A binder for this site on a Bacillaceae DNA alkylation repair protein must cover a chemically mixed surface. Acidic and basic side chains lie among neutral polar groups and small hydrophobic patches, so burying the nonpolar parts risks stripping water from neighbours that then need new partners.

The target sequence is: MNSYIQELVNVYSKHTDVEYAEWSKKYLRNQFEFLGIRSPIRRTLTKQFMKEHGLPTESNRKDIILMLWDLPEREYQKAALDILEKEKKNLCAEDMPWLVNLIVSK

The starting binder, a nanobody, is: EVQLVESGGGLVQAGESLRLSCAASGSISSFLQMGWYRQPPGKQREGVAAIFINDNTNYAESVKGRFAISKANAKNTVYLQMNSLRPEDTAVYYCKVSYGGRVYWGQGTQVTVSS

Folding the sequences together gives this model.
């Protein structure tokens, strides 16, 4: 597993709630899997993670985003979106086809 | 594809212990998250315990201090040690893993705790 993603998993895994995860899944009619991190906490953890570990490099950005997107738990897709928001000025026209496919897939 | 087989369920008296095992077809060292879930009679399935690839754990409030999740990578097995069992712990217990962008469930093992 990519070391950037391993560190994000390390950060998130300390704040998961198996009860809240299962409750969230049922509340959304089993459409998604969850780690069980409440949104304000998840956003704070993700901002701190990006401050401490930086953003993906140009060479690994696409791979990291796709890996997060493919994970089952919804918090990882939300993390991918947070990273993309911070990187939007670093994206180019060559990124648009895969970004569009990503967004419409979920 | 991952296959999961739970074992170790049974009928016990309140206050006794059981150890559940979940044997996986594949290396559990690659699984991001493994967990135990239960469905009490006539109720919806609820989360019990989770263990992550980095060995971080978390538990439902109702089982903290009584249940312990663990894994043995060499045996490709996840365990749930259930101590001080209560009648309300009666349920079908399921193992769940997250791997390769998917989640996998076992077929479940019955735990019945009589008073």
């Amino acid at each position: 597993m990519n070391s950037y993603i391993q560190e994000l998993v390390n950060v998130y895994s300390k704040h998961t709630d198996v009860e809240y995860a299962e409750w969230s899944k049922k509340y959304l009619r089993n459409q998604f899997e969850f780690l069980g991190i409440r949104s304000p906490i998840r956003r704070t953890l993700t901002k701190q993670f990006m401050k401490e570990h930086g953003l993906p490099t140009e060479s690994n950005r696409k791979d990291i985003i796709l890996m997060l997107w493919d994970l089952p738990e919804r918090e990882y897709q939300k993390a991918a979106l947070d990273i993309l928001e911070k990187e939007k000025k670093n994206l180019c026209a060559e990124d648009m086809p895969w970004l569009v496919n990503l967004i419409v897939s979920k | 594809e991952v296959q999961l087989v739970e074992s170790g369920g049974g009928l016990v008296q309140a206050g006794e212990s059981l150890r559940l095992s979940c044997a996986a077809s594949g290396s559990i060292s690659s699984f991001l998250q493994m967990g135990w879930y239960r469905q009490p009679p006539g109720k919806q399935r609820e989360g019990v315990a989770a263990i992550f690839i980095n060995d971080n754990t978390n538990y439902a409030e109702s089982v903290k201090g009584r249940f312990a999740i663990s894994k043995a990578n060499a045996k490709n097995t996840v365990y749930l040690q259930m101590n001080s069992l209560r009648p309300e712990d009666t349920a079908v217990y399921y193992c769940k893993v997250s791997y390769g962008g998917r989640v996998y469930w076992g077929q479940g093992t019955q735990v019945t705790v009589s008073s």

Numbering runs sequentially along each chain, without an antibody scheme. All structures, and all judgements of whether a mutation strengthens, weakens or preserves binding, are computed rather than measured. Each mutant is made from and compared with the parent, the best design up to that point.

## Leucine in place of Ile53

This CDR2 mutation yields a binder predicted to grip the target far less firmly than the parent. Ile53 only grazes target Val9, yet the mutant cannot be placed reliably on the target. So faint a contact does not explain the loss.

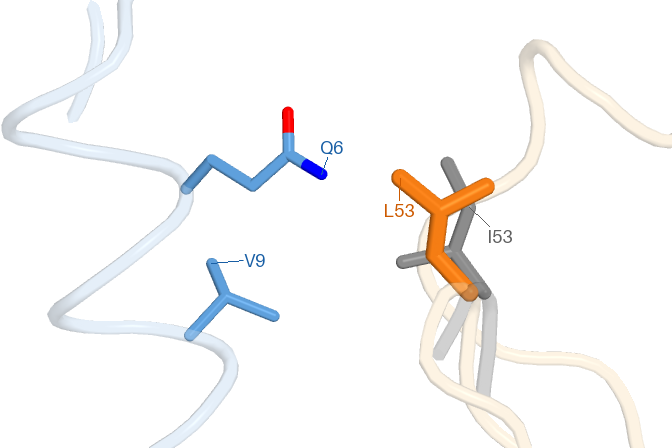
Leucine (orange) in place of Ile53 (gray), with target Gln6 and Val9 (blue). These views use one predicted model apiece and draw its polar contacts as dashes; the text goes by what most predictions agree on, which may be fewer bonds.

## Threonine in place of Ser98

Threonine at this CDR3 position probably makes little difference to predicted binding. It keeps serine's hydrogen bond to target Glu73 and adds packing against target Pro72, apparently without benefit. The parent retains serine.

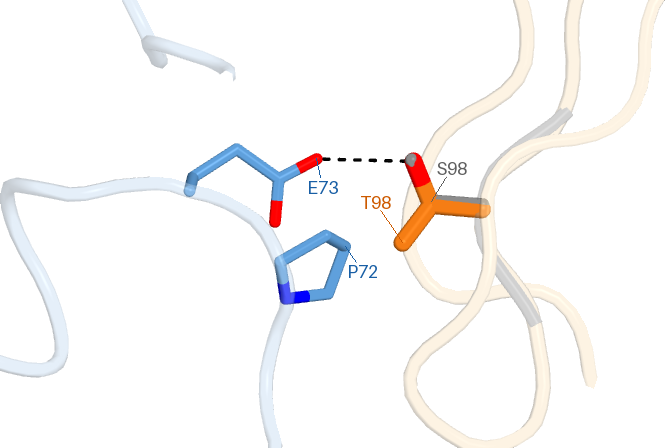
Threonine in place of Ser98, with target Pro72 and Glu73.

## Serine in place of Asn54

Binding after this CDR2 mutation is predicted to be greatly reduced. Asn54 hydrogen-bonds to target Asn10 and Ser13, whereas the mutant has no dependable binding geometry. The shorter serine may be unable to span both partners.

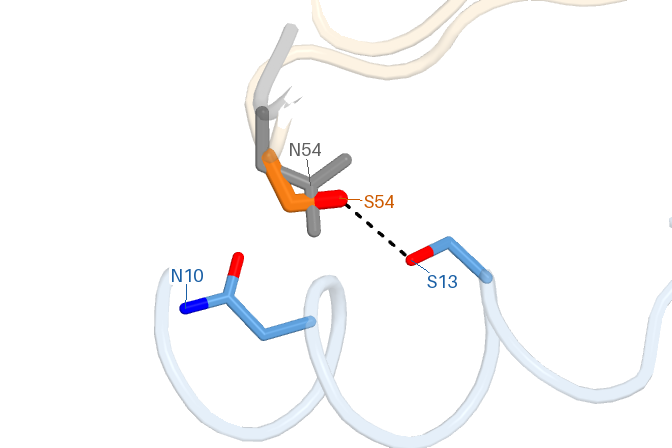
Serine in place of Asn54, with target Asn10 and Ser13.

## Phenylalanine in place of Leu32

With this CDR1 mutation, computed affinity falls sharply. Leu32 rests against target Met1 and Leu71, and the mutant gives no convincing complex. A rigid ring, although hydrophobic, may fit this patch poorly.

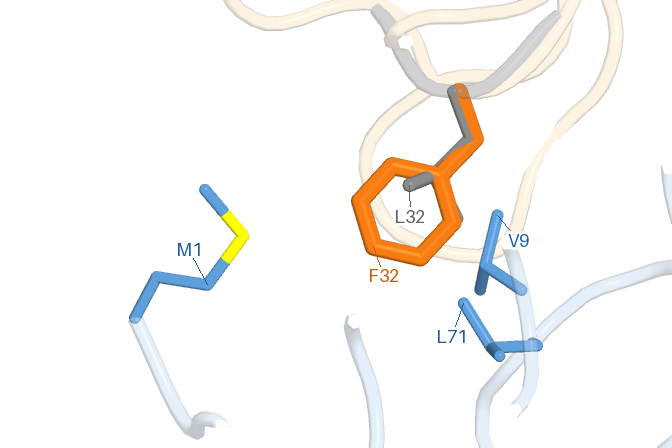
Phenylalanine in place of Leu32, with target Met1, Val9 and Leu71.

## Arginine in place of Ser98

The predicted affinity with arginine here trails the parent's by a wide margin. Arginine could in principle pair with serine's partner, target Glu73, but the mutant's placement is uncertain. There may be too little room for a long side chain.

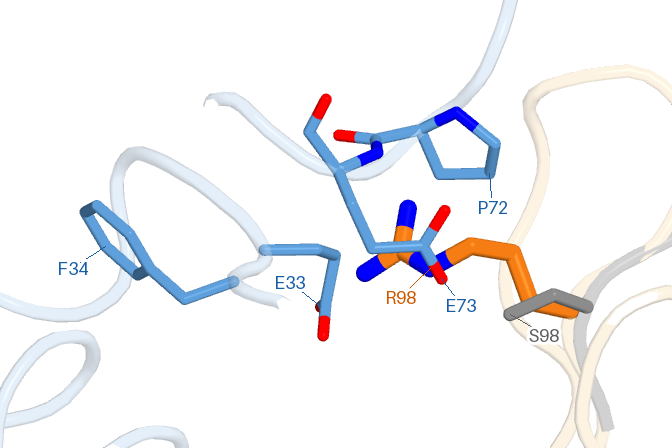
Arginine in place of Ser98, laid onto the parent's pose, with target Glu33, Phe34, Pro72 and Glu73.

## Histidine in place of Asn56

Carrying this CDR2 mutation, the nanobody is predicted to bind better than the parent. Asn56 both hydrogen-bonds to and lies against target Ser13. Histidine gives up the bond but packs against target Ser13 and Lys14, suggesting that the ring's broader contact more than compensates. This mutant becomes the parent.

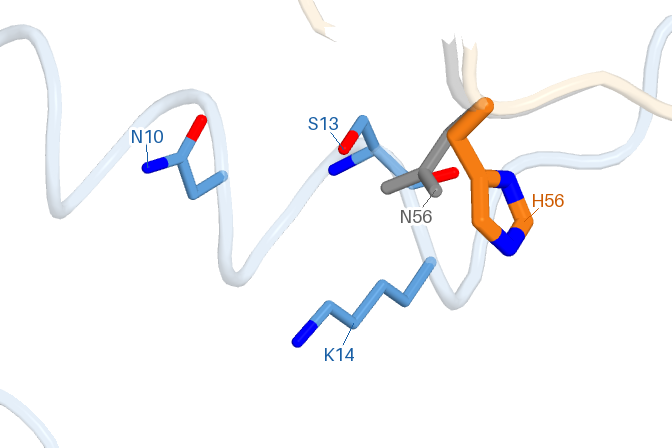
Histidine in place of Asn56, with target Asn10, Ser13 and Lys14.

## Asparagine in place of Phe52

This CDR2 mutation yields a binder expected to hold the target much less firmly. Phe52 covers target Ser13, Thr16 and Leu35. Asparagine engages only Ser13, hydrogen-bonding to its backbone and side chain, while binder Asn54 loses its own bond to that serine. The new polar contacts seem a poor exchange for aromatic packing.

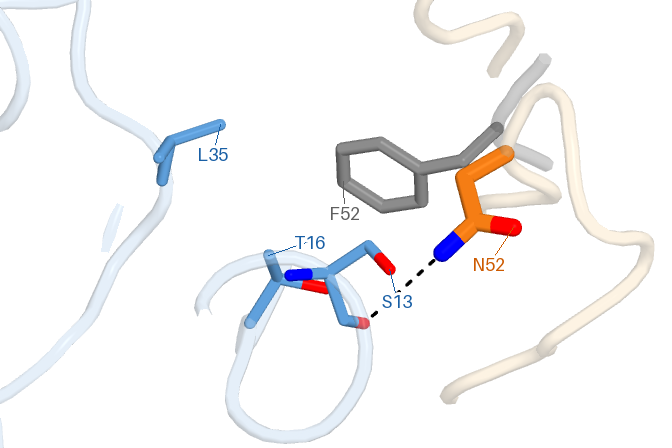
Asparagine in place of Phe52, with target Ser13, Thr16 and Leu35.

## Asparagine in place of Leu32

Asparagine here is predicted to impair binding severely. Leucine's packing against target Met1 and Leu71 gives way to an unresolved binding mode. Since the two side chains are similar in size, polarity is the likely fault.

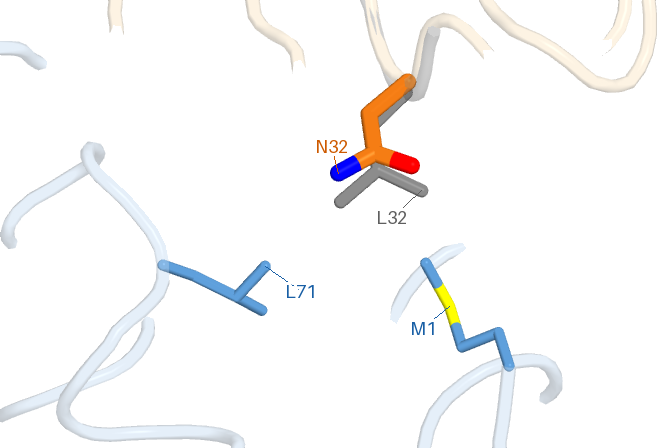
Asparagine in place of Leu32, with target Met1 and Leu71.

## Glycine in place of Asn54

Modelled binding is reduced after this mutation. In the current parent, Asn54 hydrogen-bonds to target Ser13. Glycine has no side chain to do so and merely brushes target Asn10, which plausibly accounts for the decline.

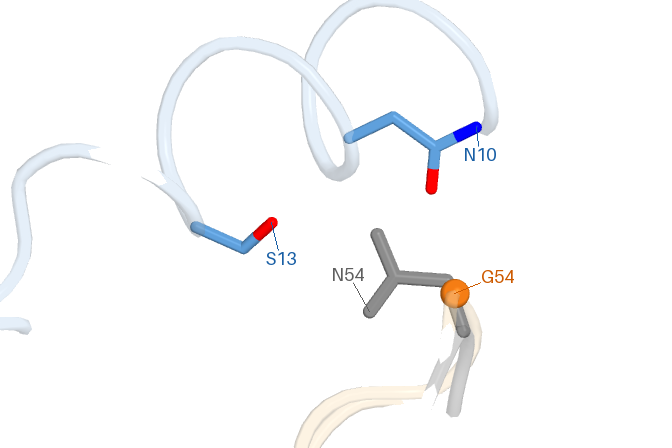
Glycine in place of Asn54, with target Asn10 and Ser13.

## Serine in place of Gly101

With this CDR3 mutation, predicted affinity rises markedly. Gly101 only skims target Asp70, Leu71 and Pro72, whereas serine settles against Asp70. The small side chain may fill a gap, and replacing glycine may also stiffen the loop, lowering the entropic cost of binding. This mutant, which retains His56, becomes the parent.

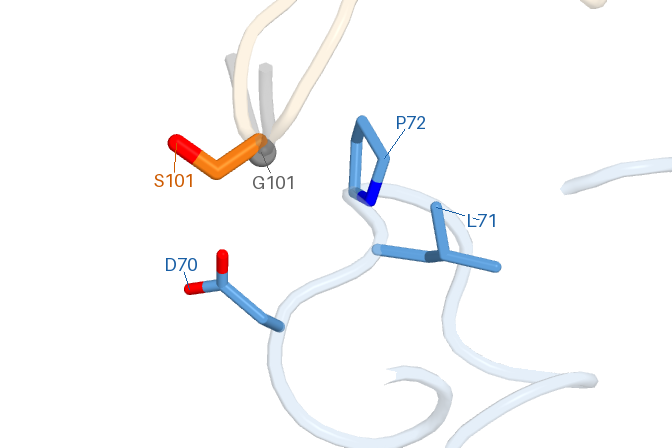
Serine in place of Gly101, with target Asp70, Leu71 and Pro72.

## Aspartate in place of His56

The computed affinity conferred by aspartate lags far behind the parent's. Histidine packs against target Ser13 and Lys14; aspartate keeps the Ser13 packing, hydrogen-bonds to it and forms a salt bridge with Lys14. These seemingly favorable contacts do not explain the result, although desolvating a carboxylate may cost more than they return.

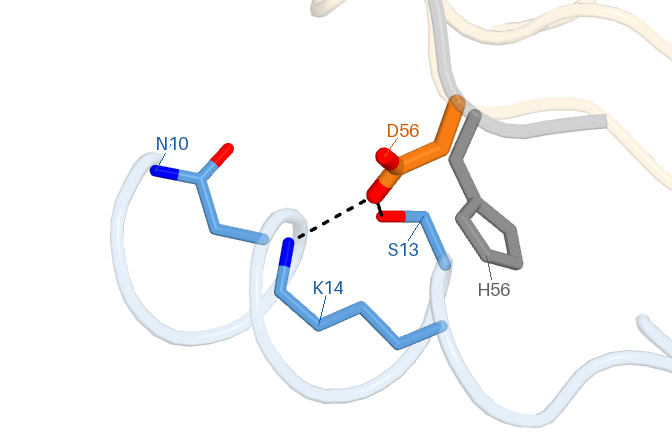
Aspartate in place of His56, with target Asn10, Ser13 and Lys14.

## Methionine in place of Arg102

Carrying this CDR3 mutation, the nanobody is expected to bind much like the parent. Either side chain makes only glancing contact with target Pro72, so the charge here appears to contribute little. Arginine is retained.

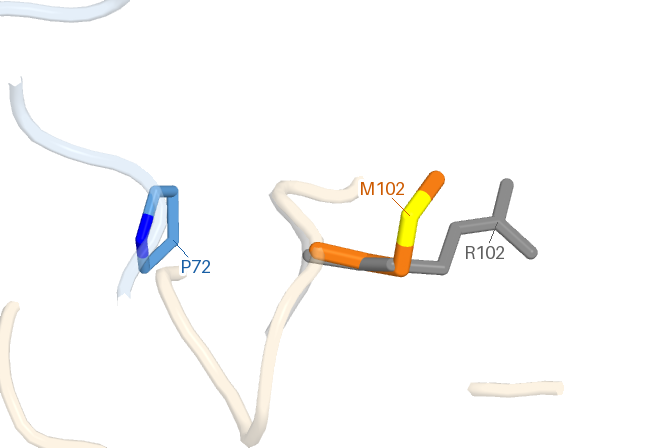
Methionine in place of Arg102, with target Pro72.

## Arginine in place of Lys96

This CDR3 mutation yields a binder with a weaker predicted grip. Lys96 forms a salt bridge with target Glu33 while lying near the like charge of target Lys25. Arginine bridges to both Glu33 and Glu73 of the target, so the contacts leave the decline unexplained.

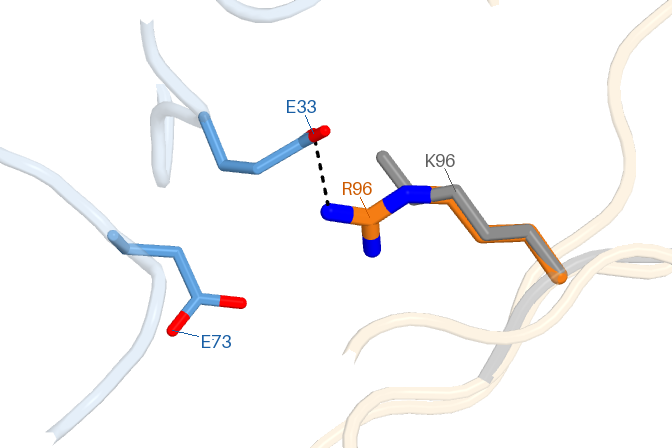
Arginine in place of Lys96, with target Glu33 and Glu73.

## Valine in place of Asn54

Valine here probably impairs binding, according to the prediction. Hydrogen bonds to target Asn10 and Ser13 give way to marginal contact with those residues and target Gln6. A nonpolar side chain apparently cannot stand in for the amide.

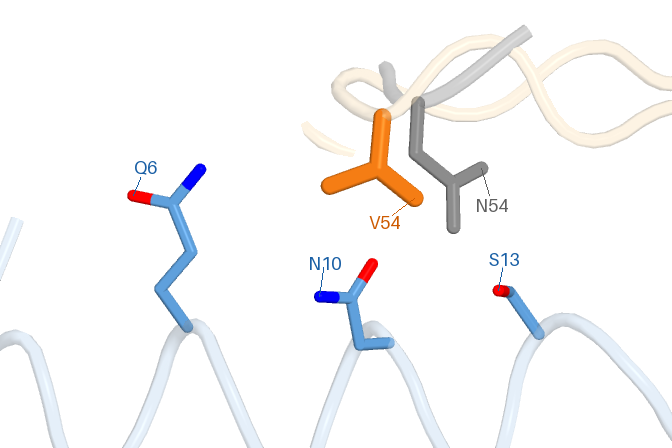
Valine in place of Asn54, with target Gln6, Asn10 and Ser13.

## Arginine in place of Ser98, on the current parent

Predicted binding after this mutation is again greatly reduced, now in the presence of binder His56 and Ser101. Serine still hydrogen-bonds to target Glu73, and the mutant again has no reliable orientation, suggesting a problem local to this position.

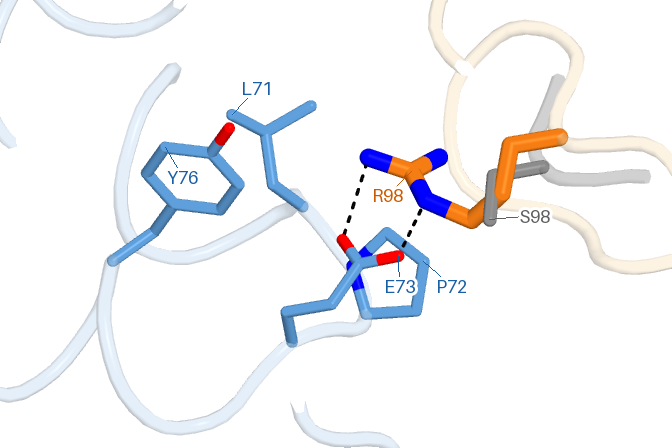
Arginine in place of Ser98, with target Leu71, Pro72, Glu73 and Tyr76.

## Isoleucine in place of Asn54

With isoleucine here, modelled affinity drops steeply. Packing against target Asn10 and Lys14 replaces the hydrogen bonds to target Asn10 and Ser13. Binder Leu32 also loses its packing against target Leu71, as does binder Phe52 against target Leu35, so the extra bulk may displace the surrounding interface.

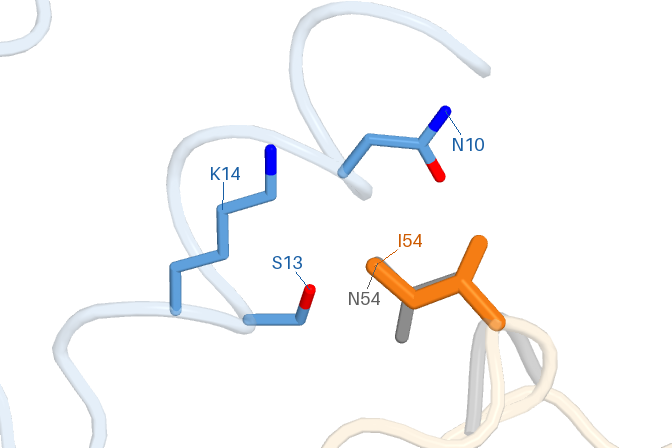
Isoleucine in place of Asn54, with target Asn10, Ser13 and Lys14.

## Lysine in place of Ser98

The affinity predicted with lysine falls far short of the parent's. Where serine bonds to target Glu73, lysine leaves the complex poorly defined. Together with the arginine and threonine mutants, this suggests that the position accepts a small hydroxyl side chain but not a long cation.

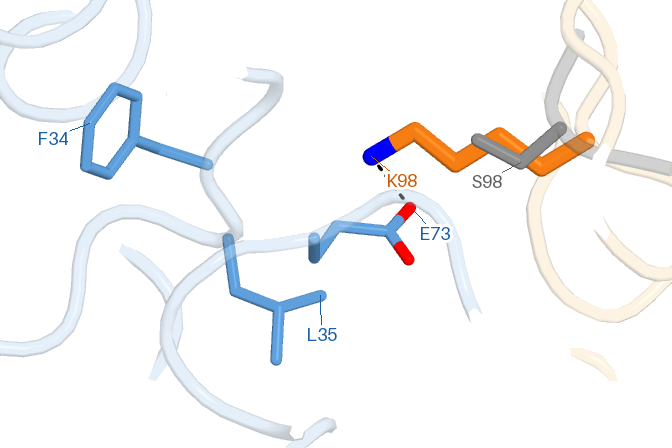
Lysine in place of Ser98, with target Phe34, Leu35 and Glu73.

## What the target asks of a binder

The best design carries histidine in place of Asn56 and serine in place of Gly101. It is predicted to bind far better than the starting nanobody, and its interface is modelled with confidence.

Its sequence is: EVQLVESGGGLVQAGESLRLSCAASGSISSFLQMGWYRQPPGKQREGVAAIFINDHTNYAESVKGRFAISKANAKNTVYLQMNSLRPEDTAVYYCKVSYGSRVYWGQGTQVTVSS

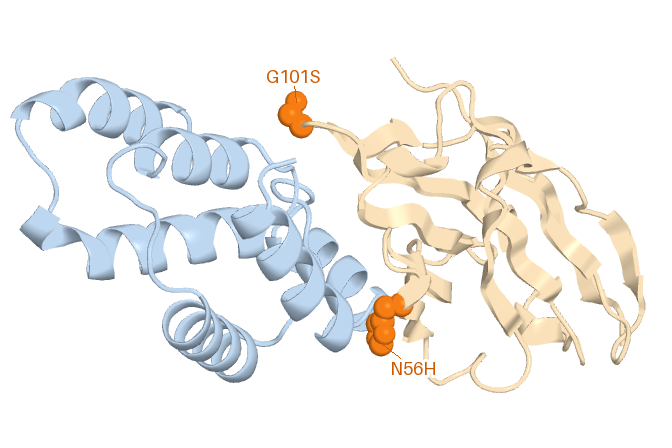
The final complex, with the target pale blue, the binder pale orange and the side chains of binder His56 and Ser101 as orange spheres.

The predictions favor keeping two hydrophobic anchors on the binder: Leu32 against target Met1 and Leu71, and Phe52 across target Ser13, Thr16 and Leu35. Beside these, they favor an amide at position 54 for target Asn10 and Ser13, and serine or threonine at 98 for target Glu73. The gains accompany modest added packing, from histidine at 56 against target Ser13 and Lys14 and from serine at 101 against target Asp70. Lysine is preferred to arginine at 96, while 102 tolerates methionine. The framework also makes contacts, untested by mutation, including binder Tyr37 against target Val18 and Glu22 and a salt bridge from binder Arg45 to that glutamate.

The predictions disfavor exchanging either anchor for asparagine, enlarging binder Leu32, replacing the amide at 54, placing long cations at 98, and even substituting leucine at 53. Nor do they reward charge pairing for its own sake, since the added salt bridges at binder positions 56 and 96 both accompany weaker computed binding.